Interviewer: The target is phosphoribosylaminoimidazole-succinocarboxamide synthase from Thermoproteota.

Target sequence: MGLKLIYEGKSKLVYDVGGDELILEFKDDVTAMDGLYKSSVVGKGVLNARVSAYLFELVERAGVRTHYLSYDGGRRLLVRKLSMIPLEVIVRNYAYGSLLKRMPLYKQLQKLEPPIIEFHYKDDSLHDPLIIAEDALAVGLLTKEELNHIIKTTLKINEVLSNVFKERGLKLVDMKVEFGRAKDGELLLADEITGDSFRVLDGNGDHLDKEVFRKTKDVNLMIKAYVKLCKALGLDVSDVVSG

Starting minibinder: MMTLDELIERLYRRFPRLRDGPDGEEFREILRRYFFRGRPGYRDLVRFLRRRGVDVDEFIIFILLMRRLRPHLRR

Predicted starting complex, target first:
Amino acid sequence: MGLKLIYEGKSKLVYDVGGDELILEFKDDVTAMDGLYKSSVVGKGVLNARVSAYLFELVERAGVRTHYLSYDGGRRLLVRKLSMIPLEVIVRNYAYGSLLKRMPLYKQLQKLEPPIIEFHYKDDSLHDPLIIAEDALAVGLLTKEELNHIIKTTLKINEVLSNVFKERGLKLVDMKVEFGRAKDGELLLADEITGDSFRVLDGNGDHLDKEVFRKTKDVNLMIKAYVKLCKALGLDVSDVVSG
Amino acid sequence: MMTLDELIERLYRRFPRLRDGPDGEEFREILRRYFFRGRPGYRDLVRFLRRRGVDVDEFIIFILLMRRLRPHLRR
Repeated sequence: MGLKLIYEGKSKLVYDVGGDELILEFKDDVTAMDGLYKSSVVGKGVLNARVSAYLFELVERAGVRTHYLSYDGGRRLLVRKLSMIPLEVIVRNYAYGSLLKRMPLYKQLQKLEPPIIEFHYKDDSLHDPLIIAEDALAVGLLTKEELNHIIKTTLKINEVLSNVFKERGLKLVDMKVEFGRAKDGELLLADEITGDSFRVLDGNGDHLDKEVFRKTKDVNLMIKAYVKLCKALGLDVSDVVSG
Repeated sequence: MMTLDELIERLYRRFPRLRDGPDGEEFREILRRYFFRGRPGYRDLVRFLRRRGVDVDEFIIFILLMRRLRPHLRR
């Protein structure tokens, strides 16, 4: 049984395992500012795989269809092969980050009711520009039915995750999700659900996500935040934290 | 539907070095924790496989590709 590396991204390695599945291997690498800041910290890949597996299983129990199939207990997920839609879908519960820069009438951490959904076209050379939903329809990236499904599904994921975090004294600020098409055309939630892809605050207002690295450029502070996130979710961290 | 004992027999056929030692009950308990309890099953499994001379990646990938086992295993 051989693994064939078919893609290496900033945060994951992708292996073809023969058939309709892929293995995603989460890396210890950390990047920010479109790759300007790069580092690595032992344990990041394991914690991200573990959080992602837990949260995929959680949203699946709530009826969300995902690419997730299995988790090895380390840093690998088994997932379905999909034709990835080159869109980032962002849902925002509180005003933060780039939203504040483009719309200065928002106050930082102003609650957004209803949540705001925005789309970004995935293109590294263009730095993943904001687009409107009509762009995705006009260029044929999505049908109207697919757009409506993505919006509905993203709001469902947001509700489920916001509630789980709230039960643990945490506040989900915003998150990015991605979708792909299975061979039969079914839309599935894909990529990952981790502190690399969402922002979450604890009861003290401290980030338990990659914003720690973006602000401090200190991977040791970031990994401590990721450990705290995993503990808050009730996930084992003993294989990452020396004990 | 597959029991843990049936899975262990499939694993013994694929990875015969697991069968050679006196540690059958230890292996069963490690797999039980890995599949049903979540803690600290992965680390213990890796350590056990290394002690037995089994390729960890090959074993774990074999288990991953049997993804349906999680919802179909009984104790």

Designer: The structures and all effects on binding are computed, so treat them as plausible estimates rather than measurements.

Interviewer: Round one changes the binder's Tyr34 to His and Leu64 to Phe. What happens?

Designer: The pair is predicted to be deleterious. In the starting design, Tyr34 lies against the target's Asp72 and hydrogen-bonds to its backbone, while Leu64 rests on the target's Ser70, Tyr71 and Asp72. The variant has no reliable placement. Histidine may be too short for that bond, or phenylalanine too bulky for its site. The starting design remains the running best.

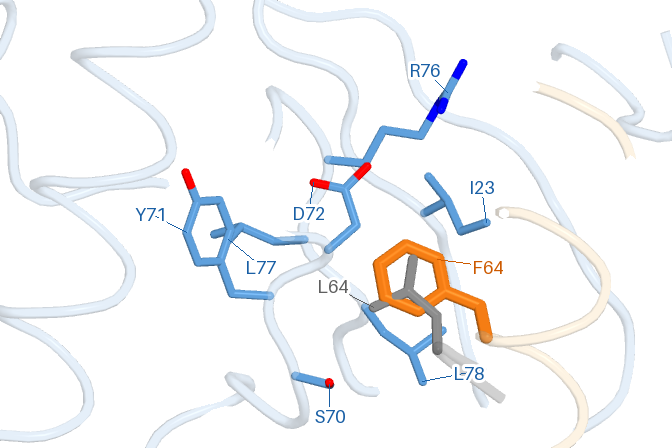
Leu64 to Phe near the target's Ser70, Tyr71 and Asp72, with old side chains gray, new ones orange and target residues blue. Throughout, dashed lines are the polar contacts of just the one model drawn; the discussion ignores those that don't recur across predictions.

Interviewer: What about Leu64 to Met with Leu65 to Arg, both in the binder's fourth helix?

Designer: These are predicted to be beneficial, and they enter the running best. Met64 keeps leucine's contacts, extends to the target's Ile23, Leu77 and Leu78, and makes a backbone hydrogen bond to Ser70. Its flexible chain probably fits this partly hydrophobic surface well. Arg65 trades leucine's packing on the target's Val17 and Leu78 for contact with Met1, hydrogen bonds to the Val17 and Gly18 backbone, and a salt bridge with Glu21. Either edit could account for the gain.

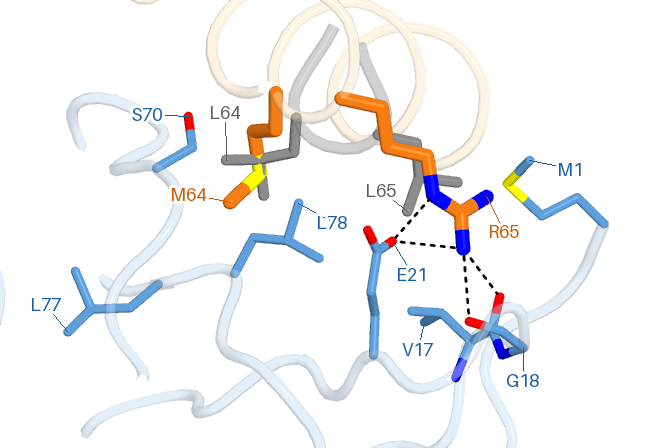
Leu64 to Met and Leu65 to Arg, with the target's Val17, Gly18, Glu21, Ser70, Leu77 and Leu78.

Interviewer: Round three takes Tyr42 to Arg and returns Arg65 to Leu.

Designer: The prediction is strongly deleterious, with no dependable binding arrangement. Tyr42, in the third helix, covers the target's Asp72, Gly73 and Gly74. Glycines leave backbone exposed, which may suit a flat ring better than arginine. Leu65 also cannot make Arg65's polar bonds, although the starting design docks with leucine there. Both edits are dropped.

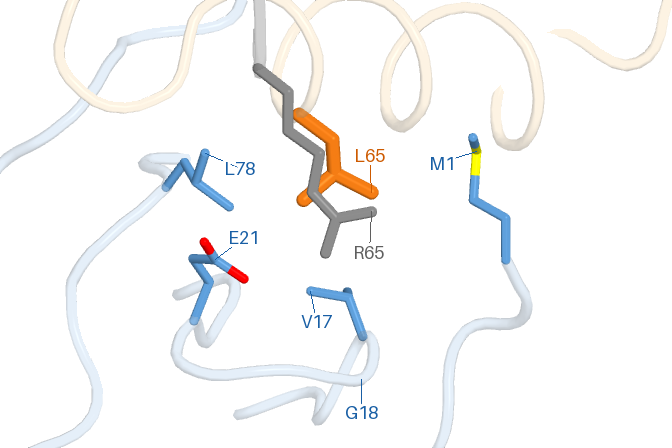
Arg65 to Leu beside the target's Val17, Gly18 and Glu21.

Interviewer: How does the binder fare with Tyr34 to Leu, Arg43 to Gln, Ile61 to Leu and Met64 to Ile?

Designer: This set is predicted to be highly deleterious and is discarded. No trustworthy complex emerges, so I can only reason from the running best. There Arg43 merely grazes the target's Asp239, and Ile61 sits on its Met1 and Leu3. The likelier costs are losing the Tyr34 hydrogen bond and replacing far-reaching Met64 with a shorter, branched residue.

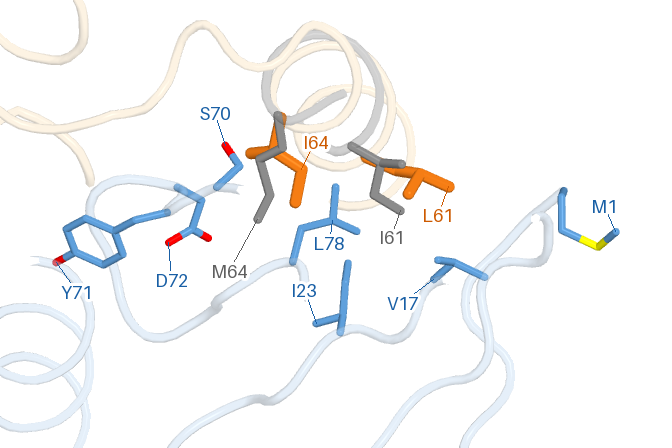
Met64 to Ile and Ile61 to Leu, with the target's Met1, Ile23, Ser70 and Leu78.

Interviewer: And Met64 to Glu with Arg68 to Ala?

Designer: A strongly deleterious effect is predicted, again without a credible docking, so the running best stands. Glu64 would put a negative charge among the target's hydrophobic residues and near its Asp72. Ala68, in the loop after the fourth helix, cannot replace arginine's salt bridge to the target's Glu21 or its packing on the target's Leu69.

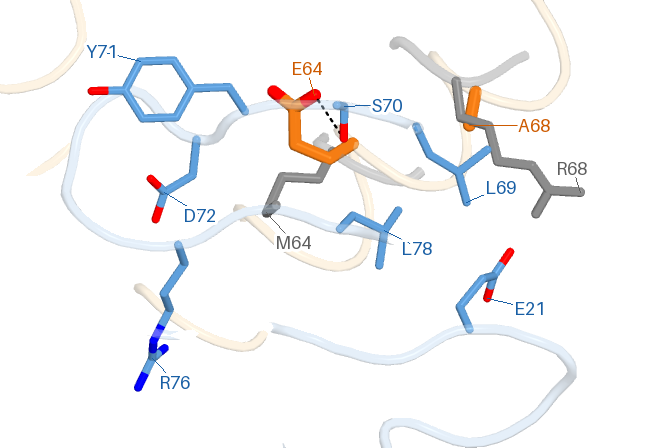
Met64 to Glu and Arg68 to Ala near the target's Glu21, Leu69, Asp72 and Leu78.

Interviewer: Round six combines Leu11 to Val, Arg39 to Pro, Pro40 to Asn and Glu58 to Ala.

Designer: Together they are predicted to be beneficial, and all are carried forward. The loop's proline effectively moves back one position. Pro39 takes over Pro40's packing on the target's Arg50, Asp236 and Asp239, where Arg39 only brushed Asp236, and Asn40 just grazes Ser238. Ala58 settles against the target's Met1, which glutamate hardly reached, and the binder's Ile61 picks up the target's Val17. Position 11 makes no lasting contact either way. A better-seated loop is plausible, but no edit is isolated.

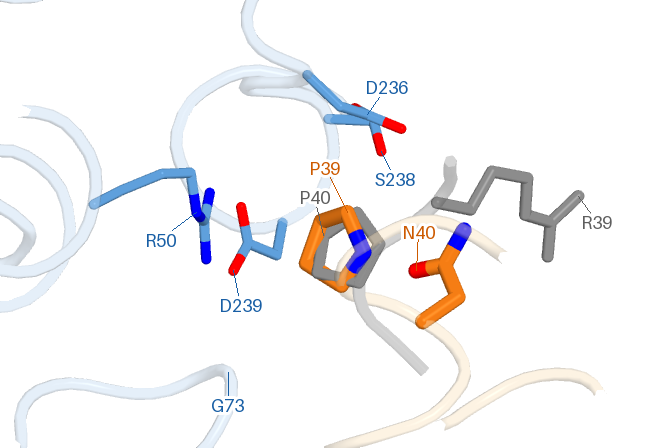
Pro40 to Asn and Arg39 to Pro beside the target's Arg50, Asp236, Ser238 and Asp239.

Interviewer: What comes of Met64 to Asn and Arg68 to Met?

Designer: They are predicted to be severely deleterious and are not kept. Small, polar Asn64 retains only the target's Ser70 from methionine's broad footprint. Met68 still touches the target's Leu69 but has no charge to pair with Glu21. The binder's Pro39 and Ile61 also lose contacts, and a new salt bridge from its Arg37 to the target's Glu57 apparently cannot compensate.

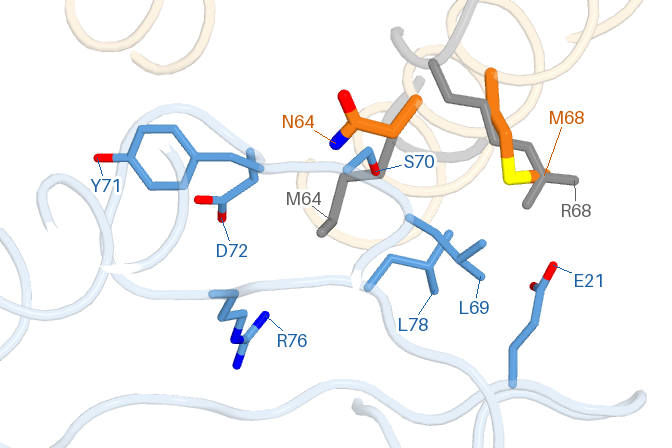
Met64 to Asn and Arg68 to Met, with the target's Glu21, Leu69, Ser70 and Leu78.

Interviewer: Next come Pro39 to His and Tyr42 to Glu.

Designer: That combination is predicted to be deleterious, so the running best holds. The binder shifts, and His39 leaves proline's site for the target's Val46. Glu42 forms a salt bridge with the target's Arg76, but it sits close to Asp72, which probably repels it. Meanwhile, the binder's Asp57 loses its own bridge to Arg76, and Tyr34 loses its hydrogen bond. One new ion pair here comes at the expense of established interactions.

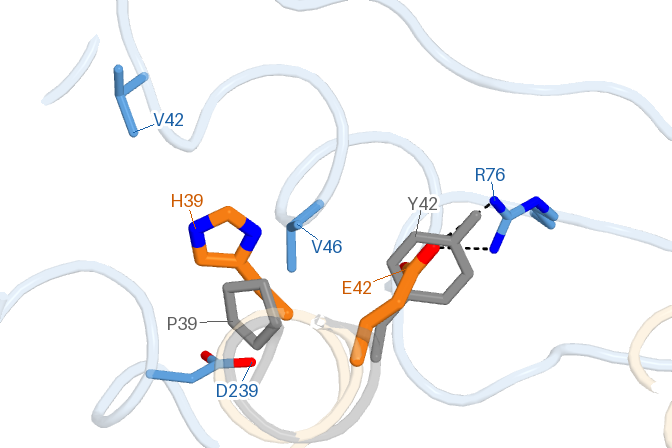
Pro39 to His and Tyr42 to Glu near the target's Val46, Arg76 and Asp239, with the old binder laid onto the new pose.

Interviewer: Round nine has Pro39 to Gln, Ile61 to Leu, Met64 to Lys and Arg67 to Tyr.

Designer: The outcome is predicted to be strongly deleterious, and none is retained. The binder's position becomes uncertain. Lys64 has roughly methionine's length, but its charged tip may be unwelcome near the target's Ile23 and Leu78. The edits also put at risk Pro39's packing, Ile61's fit against the target's Leu3, Val17 and Ile23, and Arg67's hydrogen bond to the target's Tyr71 backbone.

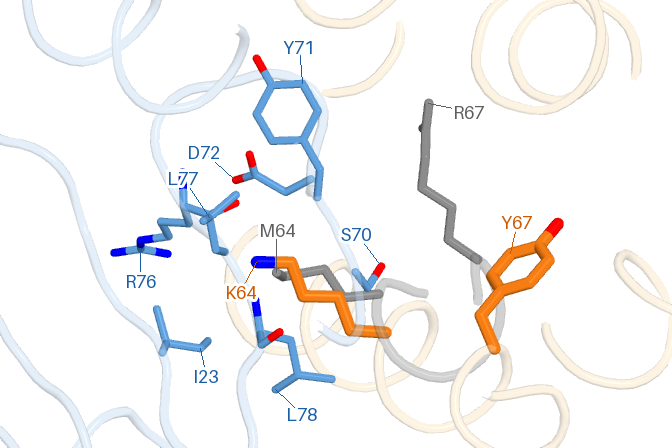
Met64 to Lys and Arg67 to Tyr near the target's Ile23, Tyr71 and Leu78, with the variant laid onto the earlier pose.

Interviewer: What about Pro39 to Ala, Tyr42 to Gln, Arg65 to Gln and Arg68 to Asn?

Designer: These are predicted to be very deleterious, leaving no convincing complex, and the running best is unchanged. Both binder arginines that pair with the target's Glu21 become neutral. The ring over the target's glycines also goes, as does the loop's proline. With so much altered, the individual costs cannot be separated.

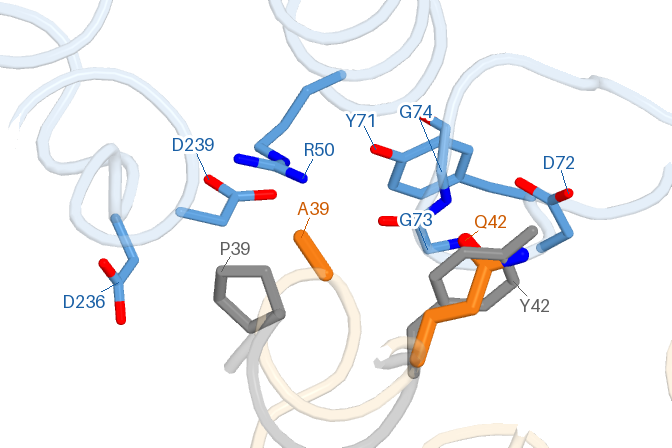
Pro39 to Ala and Tyr42 to Gln near the target's Gly73, Gly74 and Asp236, with the variant laid onto the earlier pose.

Interviewer: Round eleven makes Gly38 to Glu and Tyr42 to Phe.

Designer: A beneficial effect is predicted, and both join the running best. Phe42 covers the target's Asp72, Gly73 and Gly74 just as tyrosine does, suggesting that the hydroxyl is dispensable. Gly38 skimmed the target's Asp236, whereas Glu38 has no persistent partner. The binder's Arg37 gains a salt bridge with the target's Glu57, which may help, although Pro39 lets go of the target's Arg50 and Ile61 of its Val17.

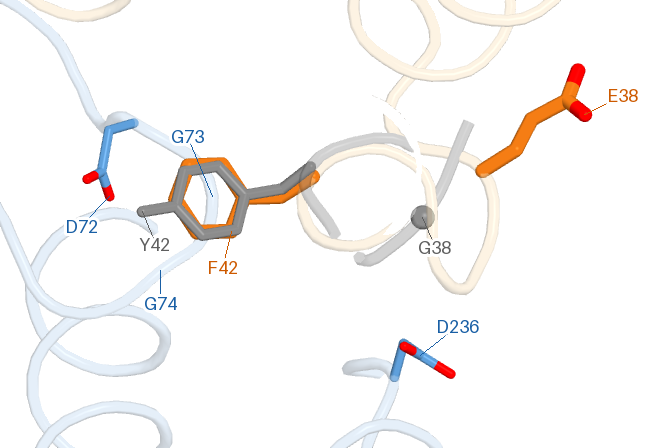
Tyr42 to Phe and Gly38 to Glu, with the target's Asp72, Gly73, Gly74 and Asp236.

Interviewer: And Met2 to Ile, Leu31 to Met and Ile63 to Val?

Designer: The trio is predicted to be beneficial and is kept. None of these positions steadily touches the target before or after, so their own contacts do not explain it. They may adjust the binder's internal packing. Elsewhere, the binder's Arg65, Arg68 and Leu69 gain packing on the target's Val17, Leu78 and Glu60, respectively, while Arg67 loses its hydrogen bond.

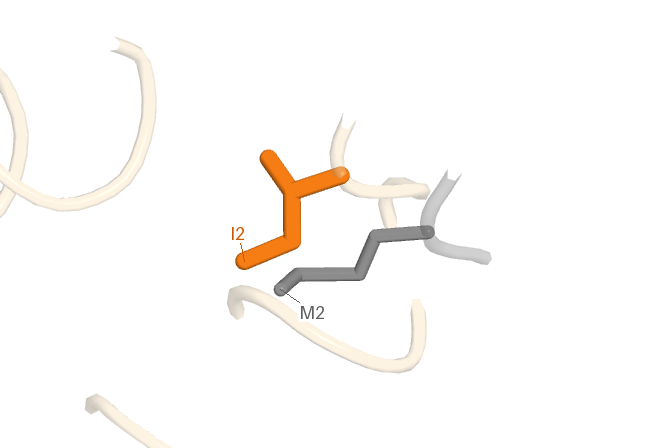
Met2 to Ile, with the old binder laid onto the new pose and no target residue close enough to draw.

Interviewer: Round thirteen changes Arg37 to Tyr and Arg74 to Ala.

Designer: These loop edits are predicted to be deleterious and are left behind. Tyr37 exchanges the salt bridge with the target's Glu57 for packing on Tyr71. Ala74 meets the target's Tyr54, where arginine had no steady contact, and so does the binder's Leu73. But the binder shifts and loses the packing just gained by Arg65, Arg68 and Leu69, which seems a poor trade.

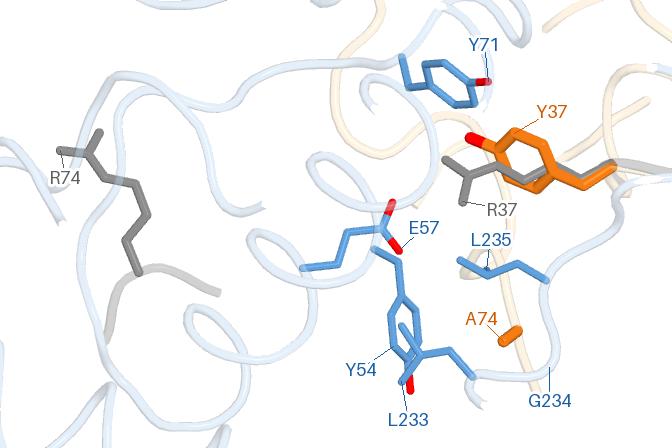
Arg74 to Ala and Arg37 to Tyr near the target's Tyr54, Glu57 and Tyr71, with the old binder laid onto the new pose.

Interviewer: How about Phe42 to Gln with Leu73 to Phe?

Designer: The predicted effect is strongly deleterious, so neither stays. Gln42 still touches the target's glycines but loses Asp72. Phe73, unlike leucine, spreads over the target's Ala53, Tyr54, Glu57, Tyr71 and Leu235, yet the binder's Arg68 and Leu69 lose their packing on the target's Leu78 and Glu60. The new patch apparently cannot offset disruption of the existing interface.

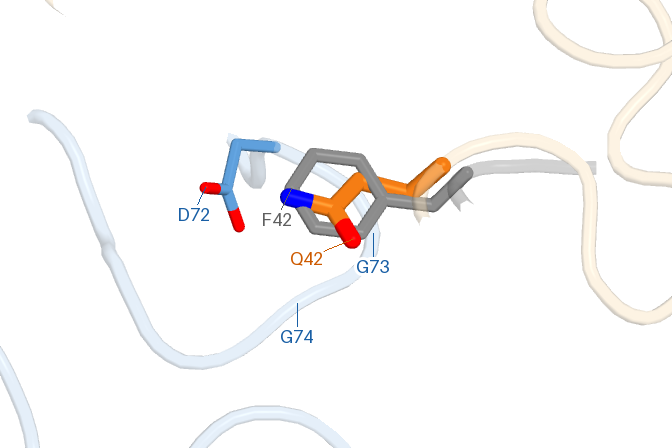
Phe42 to Gln against the target's Asp72, Gly73 and Gly74.

Interviewer: Round fifteen takes Pro39 to Glu and Phe42 to Met.

Designer: This is predicted to be deleterious. Glu39 touches the target's Ser238 in place of Asp236, bringing negative charge to an already acidic loop. Met42 keeps the target's Asp72 and Gly73 but misses Gly74, hinting that a hydrophobic chain is no substitute for a ring. The binder's Met64 also cedes the target's Ile23 to Ile61. Both edits are dropped.

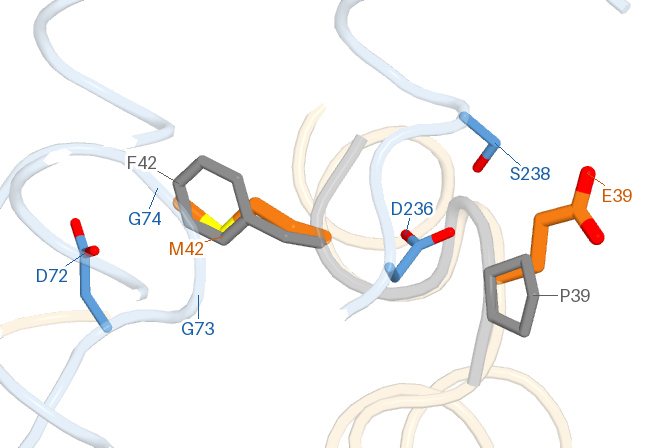
Phe42 to Met and Pro39 to Glu, with the target's Asp72, Gly73, Gly74, Asp236 and Ser238.

Interviewer: Which design comes out best overall?

Designer: The one from round twelve, which carries the edits of rounds two, six, eleven and twelve. It is predicted to bind far better than the start, with a confidently modelled interface.

Final sequence: MITLDELIERVYRRFPRLRDGPDGEEFREIMRRYFFREPNGFRDLVRFLRRRGVDVDAFIIFVMRMRRLRPHLRR

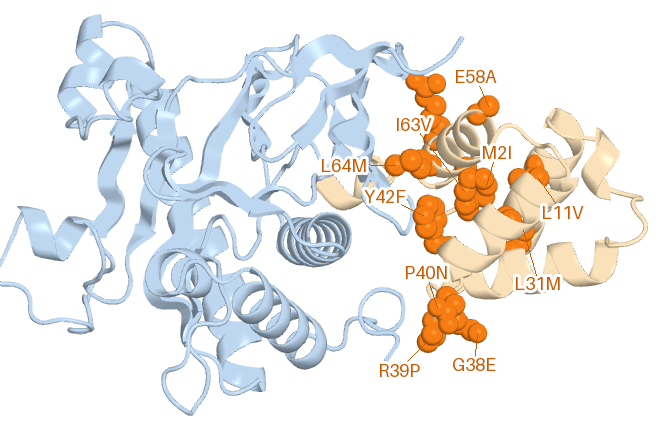
The final complex, with the target pale blue, the binder pale orange and side chains that differ from the start as orange spheres.

Interviewer: What does this target want from a binder?

Designer: The predictions favor close coverage of the target's stretch from Leu69 to Leu78. On the binder, that means flexible, hydrophobic Met64 at the center, Phe or Tyr at 42 over the glycines, and Tyr34 bonding to the backbone of the target's Asp72. Binder residues Ile60, Ile61 and Leu69 add packing, and Pro39 rests on the target's Asp236.

Around that core, they favor complementary charges: the binder's Arg65 and Arg68 with the target's Glu21, Arg37 with its Glu57, and Asp57 with its Arg76.

Because edits come in groups, the warnings are inferences. The predictions disfavor charged, polar, aromatic or beta-branched replacements at binder position 64, losing the ring at 42, removing those arginines, and adding contacts at the binder's tail at the cost of established packing.